The target is a DUF386 domain-containing protein from Cohnella.

Target sequence: MMAGSLENWVKQGKTAPEGLRRAMEVLRETDFGSMPTGRLELDGDGMYAIVSESVTRSPEEALGEAHGVYADVHYVLKGTERMGFALRADGASVKQNLLETEDAVLYDKLEEESCLYLNQGMYAVFLPGEIHRPGMYLEAPAPLRKVVVKIHRDRLNS

Starting minibinder sequence: MTVVFDEVGAKVTVFIKERAANVLVQWKGRQRLFLIKKDEPEVIETATLRTKDNELTVKVVKDADNNLTISLEDKDGDKGEVTVDLN

The predicted pose of the binder on its target:
Amino acid sequence: MMAGSLENWVKQGKTAPEGLRRAMEVLRETDFGSMPTGRLELDGDGMYAIVSESVTRSPEEALGEAHGVYADVHYVLKGTERMGFALRADGASVKQNLLETEDAVLYDKLEEESCLYLNQGMYAVFLPGEIHRPGMYLEAPAPLRKVVVKIHRDRLNS
Amino acid sequence: MTVVFDEVGAKVTVFIKERAANVLVQWKGRQRLFLIKKDEPEVIETATLRTKDNELTVKVVKDADNNLTISLEDKDGDKGEVTVDLN
């Protein structure tokens, strides 16, 4: 798990895998504010982006998730996202296993949950297997525009 | 800039920025985004978009003078091409 601001990435990302360096370059050099919502192919099955507009959800309604094949780079374009995550996976309770159809495992509760608050221009990286609970509000529901760059695990071996 | 290729059924949008351009290709509900950096002397990138019954081959070529050519061909042989000056 990694988090920071895209502005500081050059210092933080020097030793990062090639796939992660490329994803951050795409985030830096692309005006995703002007792109359509939905899925954008970036490099075949190796990398794609999901551009979304939504309203942040209550912490009571949000589910945790982890992926088996793709790493996530969450990047906030507009608004603020409360992001939960668990550094220890063995306490999390699986609600639904969707790995074969959605590349996701859903969790209804995270034990020892930590939080990030991602403002515009901030990112969080979750490797395959890392549990995160995205899309929550801080105080009240608010608009959120974000990009999730999906990086195939094979691109994480620089 | 946006170009619609009716025979292919594709829409190409080029976003020109100071150091790079983005090329967005939209075809039959599929979307492919290219990042083309202006400081590279030549760039050649290809991609294939696929549906159940068809495929679209996309070629994006930037030359040293920052002329960007986007070429499209589907499996039926329908074609489209546009050249954009990135300067």
């Amino acid at each position: 798990m990694m988090a920071g601001s895209l502005e500081n990435w050059v210092k933080q990302g020097k030793t990062a895998p090639e796939g992660l360096r490329r994803a951050m370059e795409v985030l830096r050099e692309t005006d995703f504010g002007s792109m359509p919502t939905g899925r954008l192919e970036l490099d075949g099955d190796g990398m794609y982006a999901i551009v979304s507009e939504s309203v942040t959800r209550s912490p009571e309604e949000a589910l945790g998730e982890a992926h088996g094949v793709y790493a996530d780079v969450h990047y906030v374009l507009k608004g603020t996202e409360r992001m939960g995550f668990a550094l220890r996976a063995d306490g999390a309770s699986v609600k639904q296993n969707l790995l074969e159809t959605e590349d996701a495992v859903l969790y209804d509760k995270l034990e020892e949950e930590s939080c990030l608050y991602l403002n515009q221009g901030m990112y969080a990286v979750f490797l395959p297997g890392e549990i995160h609970r995205p899309g929550m509000y801080l105080e009240a529901p608010a608009p959120l525009r974000k990009v999730v760059v999906k990086i195939h695990r094979d691109r994480l071996n620089s | 800039m946006t170009v619609v290729f009716d025979e292919v059924g594709a829409k190409v949008t080029v976003f020109i920025k100071e150091r790079a351009a983005n090329v967005l290709v939209q075809w039959k509900g599929r979307q492919r985004l290219f990042l083309i950096k202006k400081d590279e002397p030549e760039v050649i990138e290809t991609a294939t978009l696929r549906t159940k019954d068809n495929e679209l081959t996309v070629k994006v070529v930037k030359d040293a003078d920052n002329n960007l050519t986007i070429s499209l061909e589907d499996k039926d042989g329908d074609k489209g091409e546009v050249t954009v000056d990135l300067n």

All structures and binding outcomes described here are computed by models, and none has been measured.

The first mutant carries Leu35Phe. Binder Leu35 lies on a strand and rests against Glu25, Val26 and Glu29 of a target helix. The mutant underperforms the starting design in silico. Phenylalanine keeps these contacts and also reaches target Arg22, but binder Lys17 loses its hydrogen bond to the backbone of Glu29. The larger ring may shift how the binder sits on the helix. The starting sequence remains the working design.

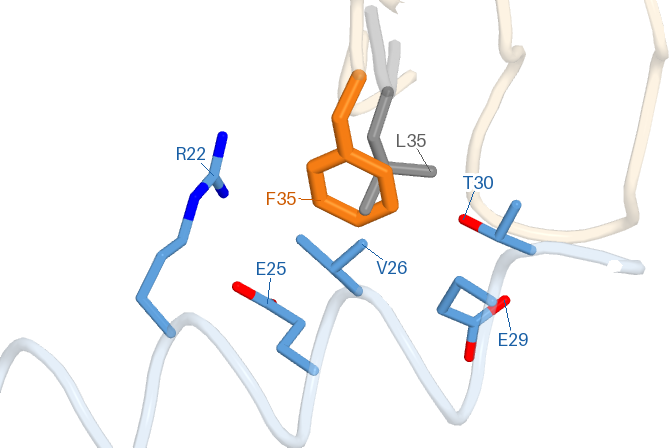
Leu35Phe beside target Arg22, Glu25, Val26 and Glu29, with the old side chain gray, the new one orange and target residues blue. Throughout, dashed lines are the polar contacts of just the one model drawn; the text counts only contacts that most of the models share.

Lys17Arg and Arg32Pro alter two binder loops. Lys17 hydrogen-bonds to the backbone of target Glu29, while Arg32 lies against target Glu41 and Leu42 and hydrogen-bonds to the Leu42 backbone. The pair is predicted to be beneficial and enters the working design. Arg17 now rests on target Asp31, Pro32 only grazes Glu41, and binder Leu33 gains contact with target Leu40. Proline may stiffen the loop leading into Leu33, enough to offset the lost hydrogen bonds, but neither mutation can be credited alone.

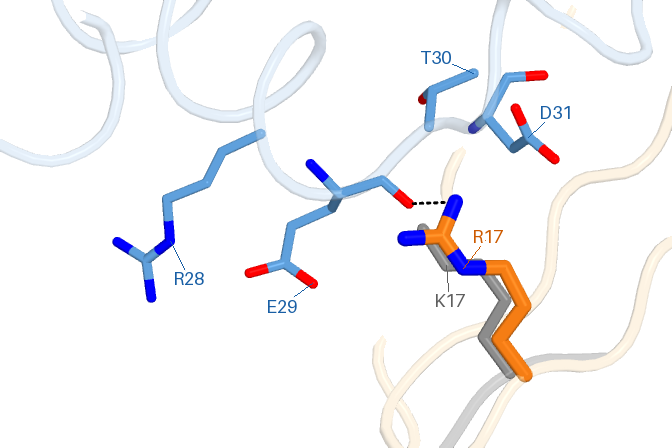
Lys17Arg near target Glu29, Thr30 and Asp31.

Next come Arg17Ile, which replaces the binder residue lying on target Asp31, and Ala20Asn, at a strand position that just brushes target Glu29. This mutant underperforms by a wide margin in silico, and the model cannot place it reliably on the target. Removing a positive charge near acidic residues could be responsible, as could enlarging the alanine. Neither mutation is kept.

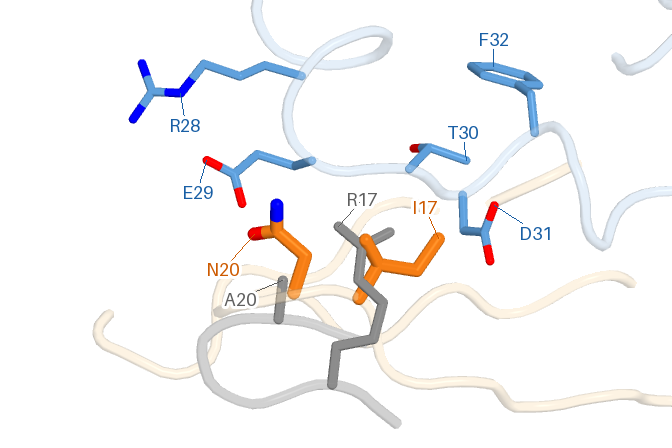
Arg17Ile and Ala20Asn laid onto the earlier design's pose, near target Glu29 and Asp31.

Ile16Lys changes a binder strand residue that makes no consistent contact with the target. The mutation is predicted to be beneficial and is carried forward. Lys16 makes no consistent contact either, although binder Arg30, in a separate loop, now packs against target Glu41. The effect is presumably indirect, and the contacts do not reveal its cause.

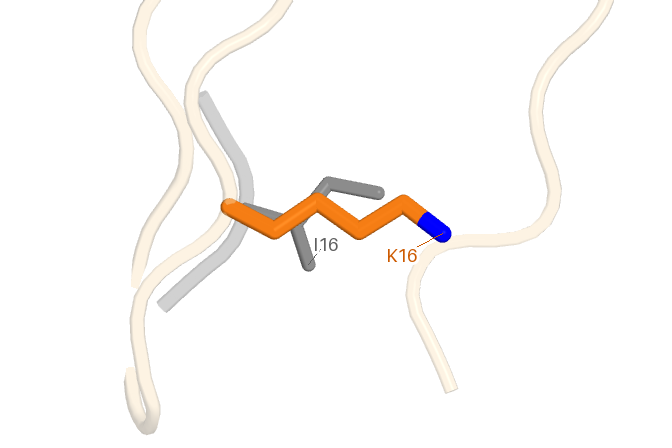
Ile16Lys, with no target residue close enough to be drawn.

Arg30Lys is then combined with Leu35Tyr. Binder Arg30 forms a salt bridge with target Glu41, and Leu35 covers target Glu25, Val26 and Glu29. The prediction is strongly deleterious, with no dependable bound arrangement, so the working design stands. Lysine preserves the charge but lacks arginine's broad hydrogen-bonding group. The earlier phenylalanine result suggests that an aromatic ring suits position 35 poorly, though either mutation may contribute here.

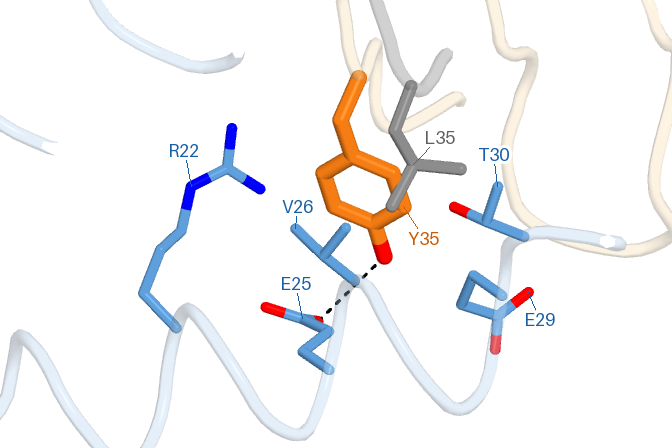
Leu35Tyr near target Arg22, Glu25, Val26 and Glu29.

Arg30Gln and Gln31Val change adjacent residues of a binder loop. Arg30 pairs with target Glu41; Gln31 touches target Leu40, hydrogen-bonds to the Arg39 backbone and makes a main-chain hydrogen bond with Glu41. In silico, the mutant underperforms and is set aside. Val31 retains the Leu40 contact and main-chain bonding to Glu41, and binder Leu24 gains target Met35. However, neutral Gln30 cannot form the salt bridge, and valine has no amide to offer Arg39. These polar losses probably account for the decline.

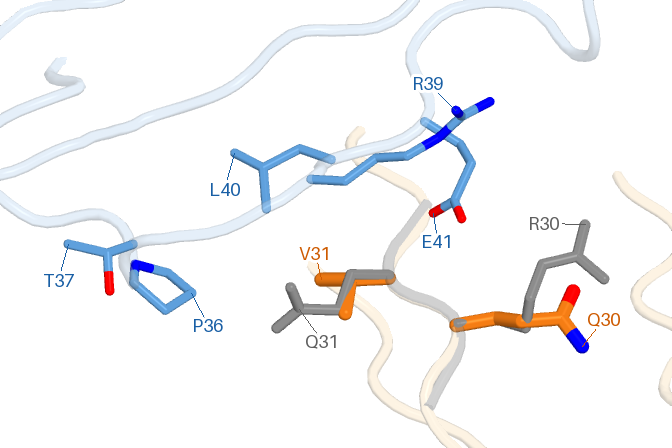
Arg30Gln and Gln31Val near target Arg39, Leu40 and Glu41.

Arg30Tyr and Gln31Leu replace the same two binder residues, the partners of target Glu41 and the Arg39 backbone. This combination is predicted to be deleterious and is not retained. Leu31 packs against target Pro36 and Leu40 and keeps the main-chain bonding, while Tyr30 scarcely meets Glu41. Elsewhere, binder Arg17 gains a hydrogen bond to the target Glu29 backbone, and binder Lys37 packs on target Glu25. Both mutants of this pair of positions lose the same polar interactions, which added hydrophobic contact apparently cannot replace.

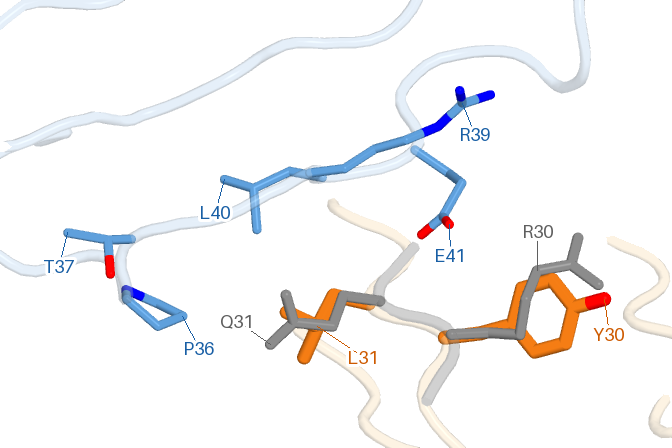
Arg30Tyr and Gln31Leu near target Pro36, Arg39, Leu40 and Glu41.

The following mutant joins Ala20Tyr with Leu33Trp. Binder Ala20 lightly touches target Glu29. Binder Leu33 sits among target Phe32, Met35, Leu40 and Leu42, with its backbone hydrogen-bonded to that of Glu41. The mutant severely underperforms in silico and yields no trustworthy complex. Tryptophan may be too large for the hydrophobic site that leucine occupies, but tyrosine also adds considerable bulk at position 20. Both are discarded.

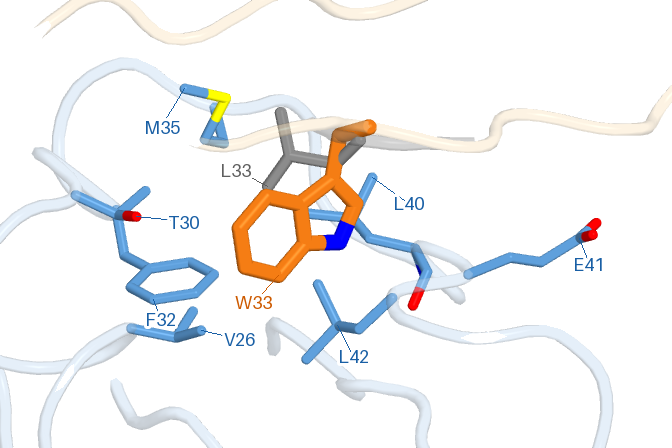
Leu33Trp laid onto the earlier design's pose, among target Phe32, Met35, Leu40 and Leu42.

Phe15Ala and Leu35Ile affect two binder strands. Phe15 lies against target Ser34 and Met35, and Leu35 against target Glu25, Val26 and Glu29. Together they are predicted to be highly deleterious, and the working design is unchanged. Ala15 merely skims target Asp31, and Ile35 retains only Val26. Binder Asn22 loses its hydrogen bond to target Thr30, and Leu33 loses target Phe32. New polar contacts, including a salt bridge from binder Arg19 to target Glu29, do not compensate. Shortening one side chain and moving the branch point of the other probably loosens the packing.

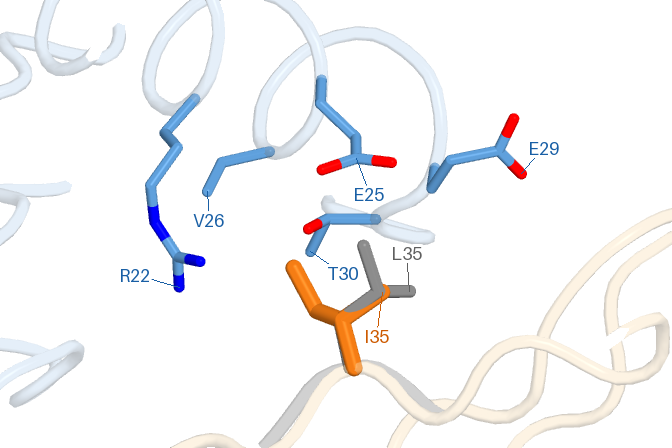
Leu35Ile near target Glu25, Val26 and Glu29.

Ala20Val is paired with Lys37Gly. Binder Ala20 sits at the fringe of target Glu29, and binder Lys37 forms a salt bridge with target Glu25. The mutant underperforms badly in silico, leaving its position on the target uncertain, and is dropped. Glycine cannot make the salt bridge and may also destabilize the strand. Asparagine, tyrosine and valine at position 20 have each accompanied an uncertain complex, which hints at limited room, although each came with another mutation.

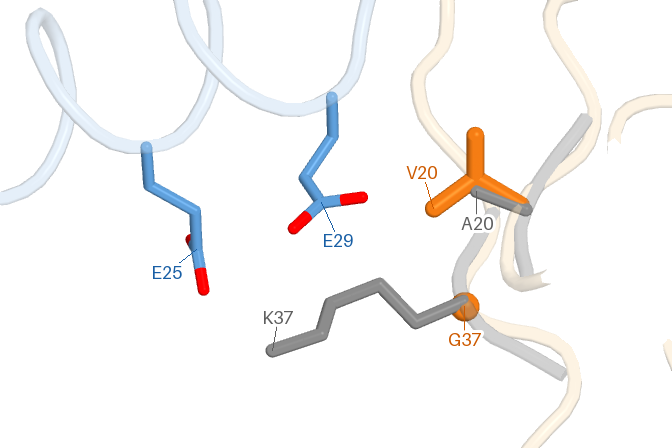
Ala20Val and Lys37Gly laid onto the earlier design's pose, near target Glu25 and Glu29.

Asn22Tyr and Pro32Lys come next. Binder Asn22 hydrogen-bonds to target Thr30 and packs against Thr30 and Met35, whereas Pro32 hardly touches target Glu41. A strongly deleterious effect is predicted, and neither is adopted. Tyr22 spreads across target Glu29, Thr30, Asp31 and Met35, Lys32 reaches Glu41 and the Leu42 backbone, and binder Arg17 and Lys37 gain salt bridges. Yet binder Arg30 loses its salt bridge to Glu41, and Leu33 loses target Phe32. The new contacts seem to come at the expense of more valuable ones.

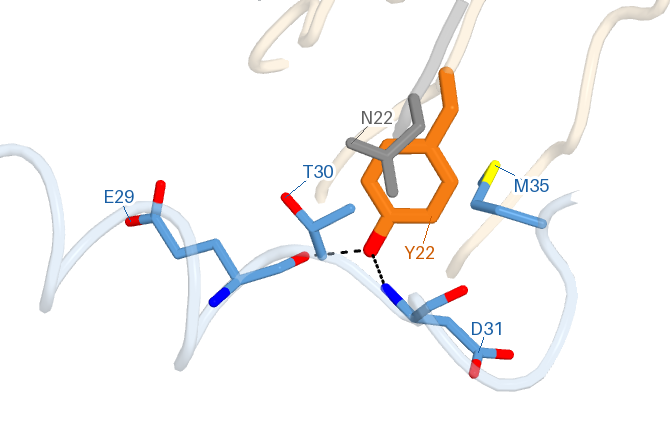
Asn22Tyr near target Glu29, Thr30, Asp31 and Met35.

Lys37Arg exchanges the binder's salt-bridge partner for target Glu25. The mutation is predicted to be neutral, so the working design keeps lysine. Arginine makes the same bridge. Elsewhere, binder Arg17 hydrogen-bonds to the target Glu29 backbone, and binder Arg19 pairs with Glu29 while approaching the like charge of target Arg28. Either long, positive side chain appears adequate at position 37.

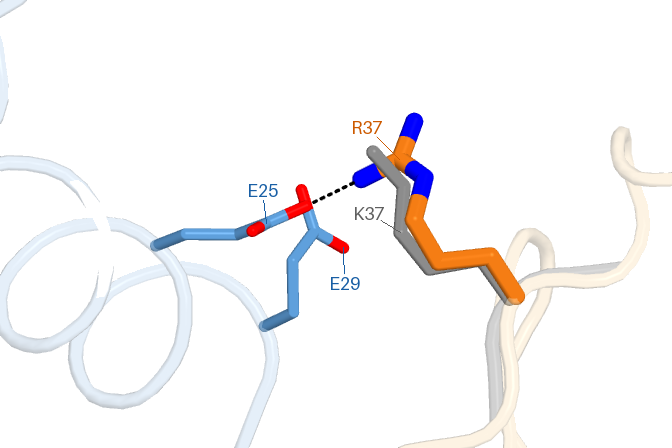
Lys37Arg near target Glu25 and Glu29.

Leu24Phe and Leu33Met alter two hydrophobic residues on binder strands. Leu24 rests on target Pro36, and Leu33 contacts target Phe32, Met35, Leu40 and Leu42. In silico this mutant greatly underperforms, and both leucines stay. Phe24 moves onto Met35 and Leu40, while Met33 keeps only Leu42 and the main-chain bond to Glu41. Binder Phe15 and Asn22 both lose contact with Met35. The ring may intrude on space that Leu33 used, suggesting that shape matters here as well as hydrophobicity.

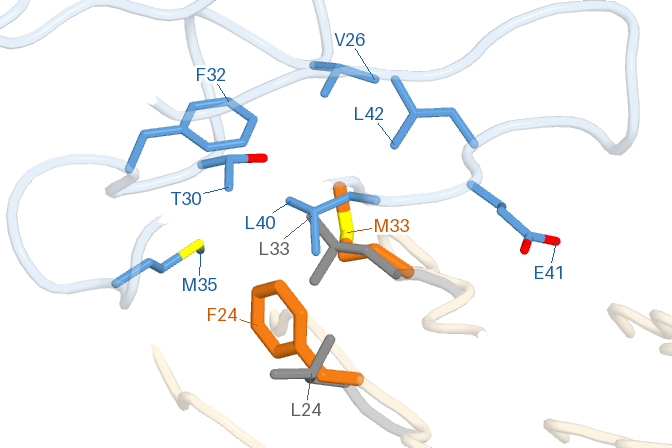
Leu24Phe and Leu33Met near target Phe32, Met35, Leu40 and Leu42.

Phe15Leu is tried with Thr51Val. Binder Phe15 packs against target Ser34 and Met35, while Thr51, on another strand, has no regular target contact. The mutant outperforms the working design in silico and replaces it. Leu15 only brushes target Asp31, Ser34 and Met35, and Val51 still has no regular contact. Binder Asn22 loses its hydrogen bond to target Thr30, but Arg17 bonds to the Glu29 backbone and Arg19 packs on Glu29, near target Arg28. Leucine may let this loop settle closer, or valine may stabilize its strand; the two effects cannot be separated.

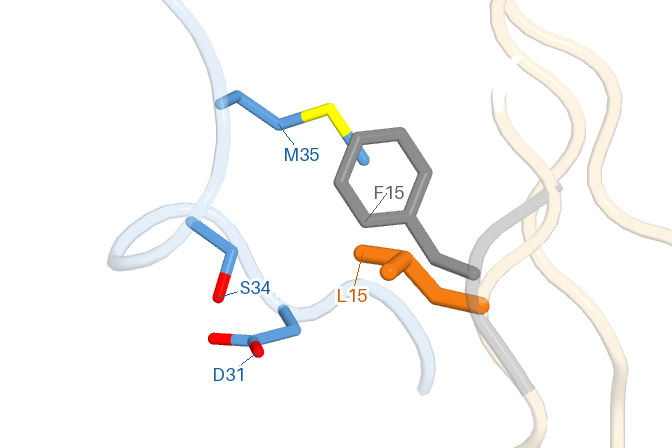
Phe15Leu near target Asp31, Ser34 and Met35.

Arg19Asn and Asn22Thr change a binder loop and the strand after it. Arg19 forms a salt bridge with target Glu29, close to target Arg28. Asn22 now hydrogen-bonds to the backbones of target Glu29 and Asp31 and packs against Thr30 and Met35. The pair is predicted to be deleterious and is not kept. Asn19 barely reaches Glu29, Thr22 retains only Met35, and binder Arg17 loses target Asp31. Any relief of repulsion from Arg28 seems to be outweighed by the lost polar contacts.

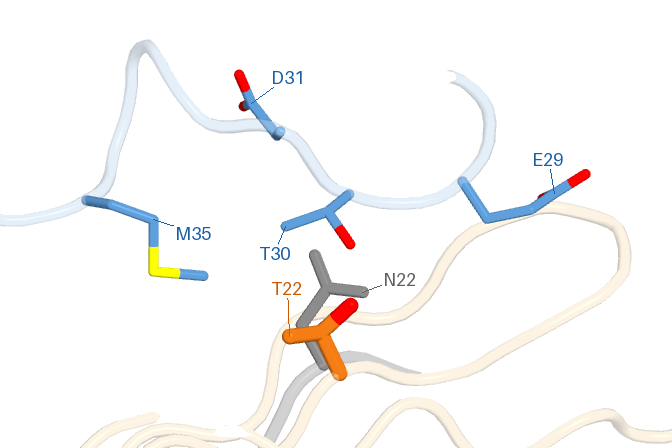
Asn22Thr near target Glu29, Thr30, Asp31 and Met35.

The best design overall carries Phe15Leu, Ile16Lys, Lys17Arg, Arg32Pro and Thr51Val. It far outperforms the starting design in silico, and its interface is modelled with confidence.

Final sequence: MTVVFDEVGAKVTVLKRERAANVLVQWKGRQPLFLIKKDEPEVIETATLRVKDNELTVKVVKDADNNLTISLEDKDGDKGEVTVDLN

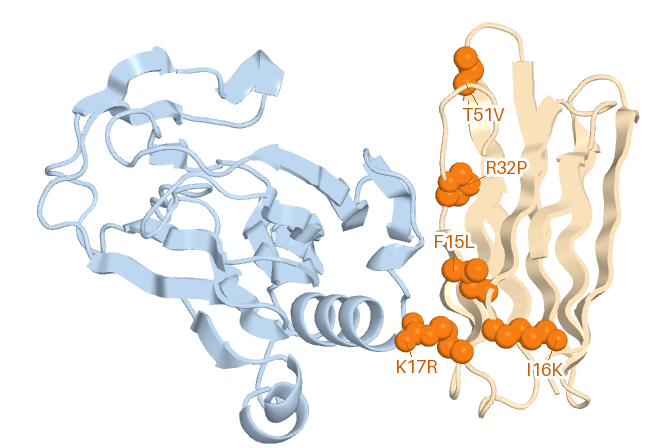
The final complex, with the target pale blue, the binder pale orange and side chains that differ from the start shown as orange spheres.

For this target, the predictions favor a hydrophobic center with polar contacts on either side. Binder Leu24 and Leu33 cover target Met35, Pro36, Leu40 and Leu42, and Leu35 fits against the helix at Val26. The backbones of binder residues 31 and 33 pair with target Glu41, supported by the amide of Gln31 at the target Arg39 backbone. The small amide of binder Asn22 suits the backbone around target Glu29 and Asp31. Long, positive side chains suit the target's acidic residues: arginine at binder positions 17 and 19 near Asp31 and Glu29, arginine at 30 for Glu41, and lysine or arginine at 37 for Glu25. Leu15, Lys16, Pro32 and Val51 belong to the favored design despite little or no direct contact.

The predictions disfavor aromatic replacements at binder positions 22, 24, 33 and 35, side chains larger than alanine at 20, and loss of the positive charges facing the target's acidic residues. Most of these cautions rest on paired mutations, with only Leu35Phe tested alone. Across the series, added contacts tend not to help when they displace the existing leucine packing or polar interactions.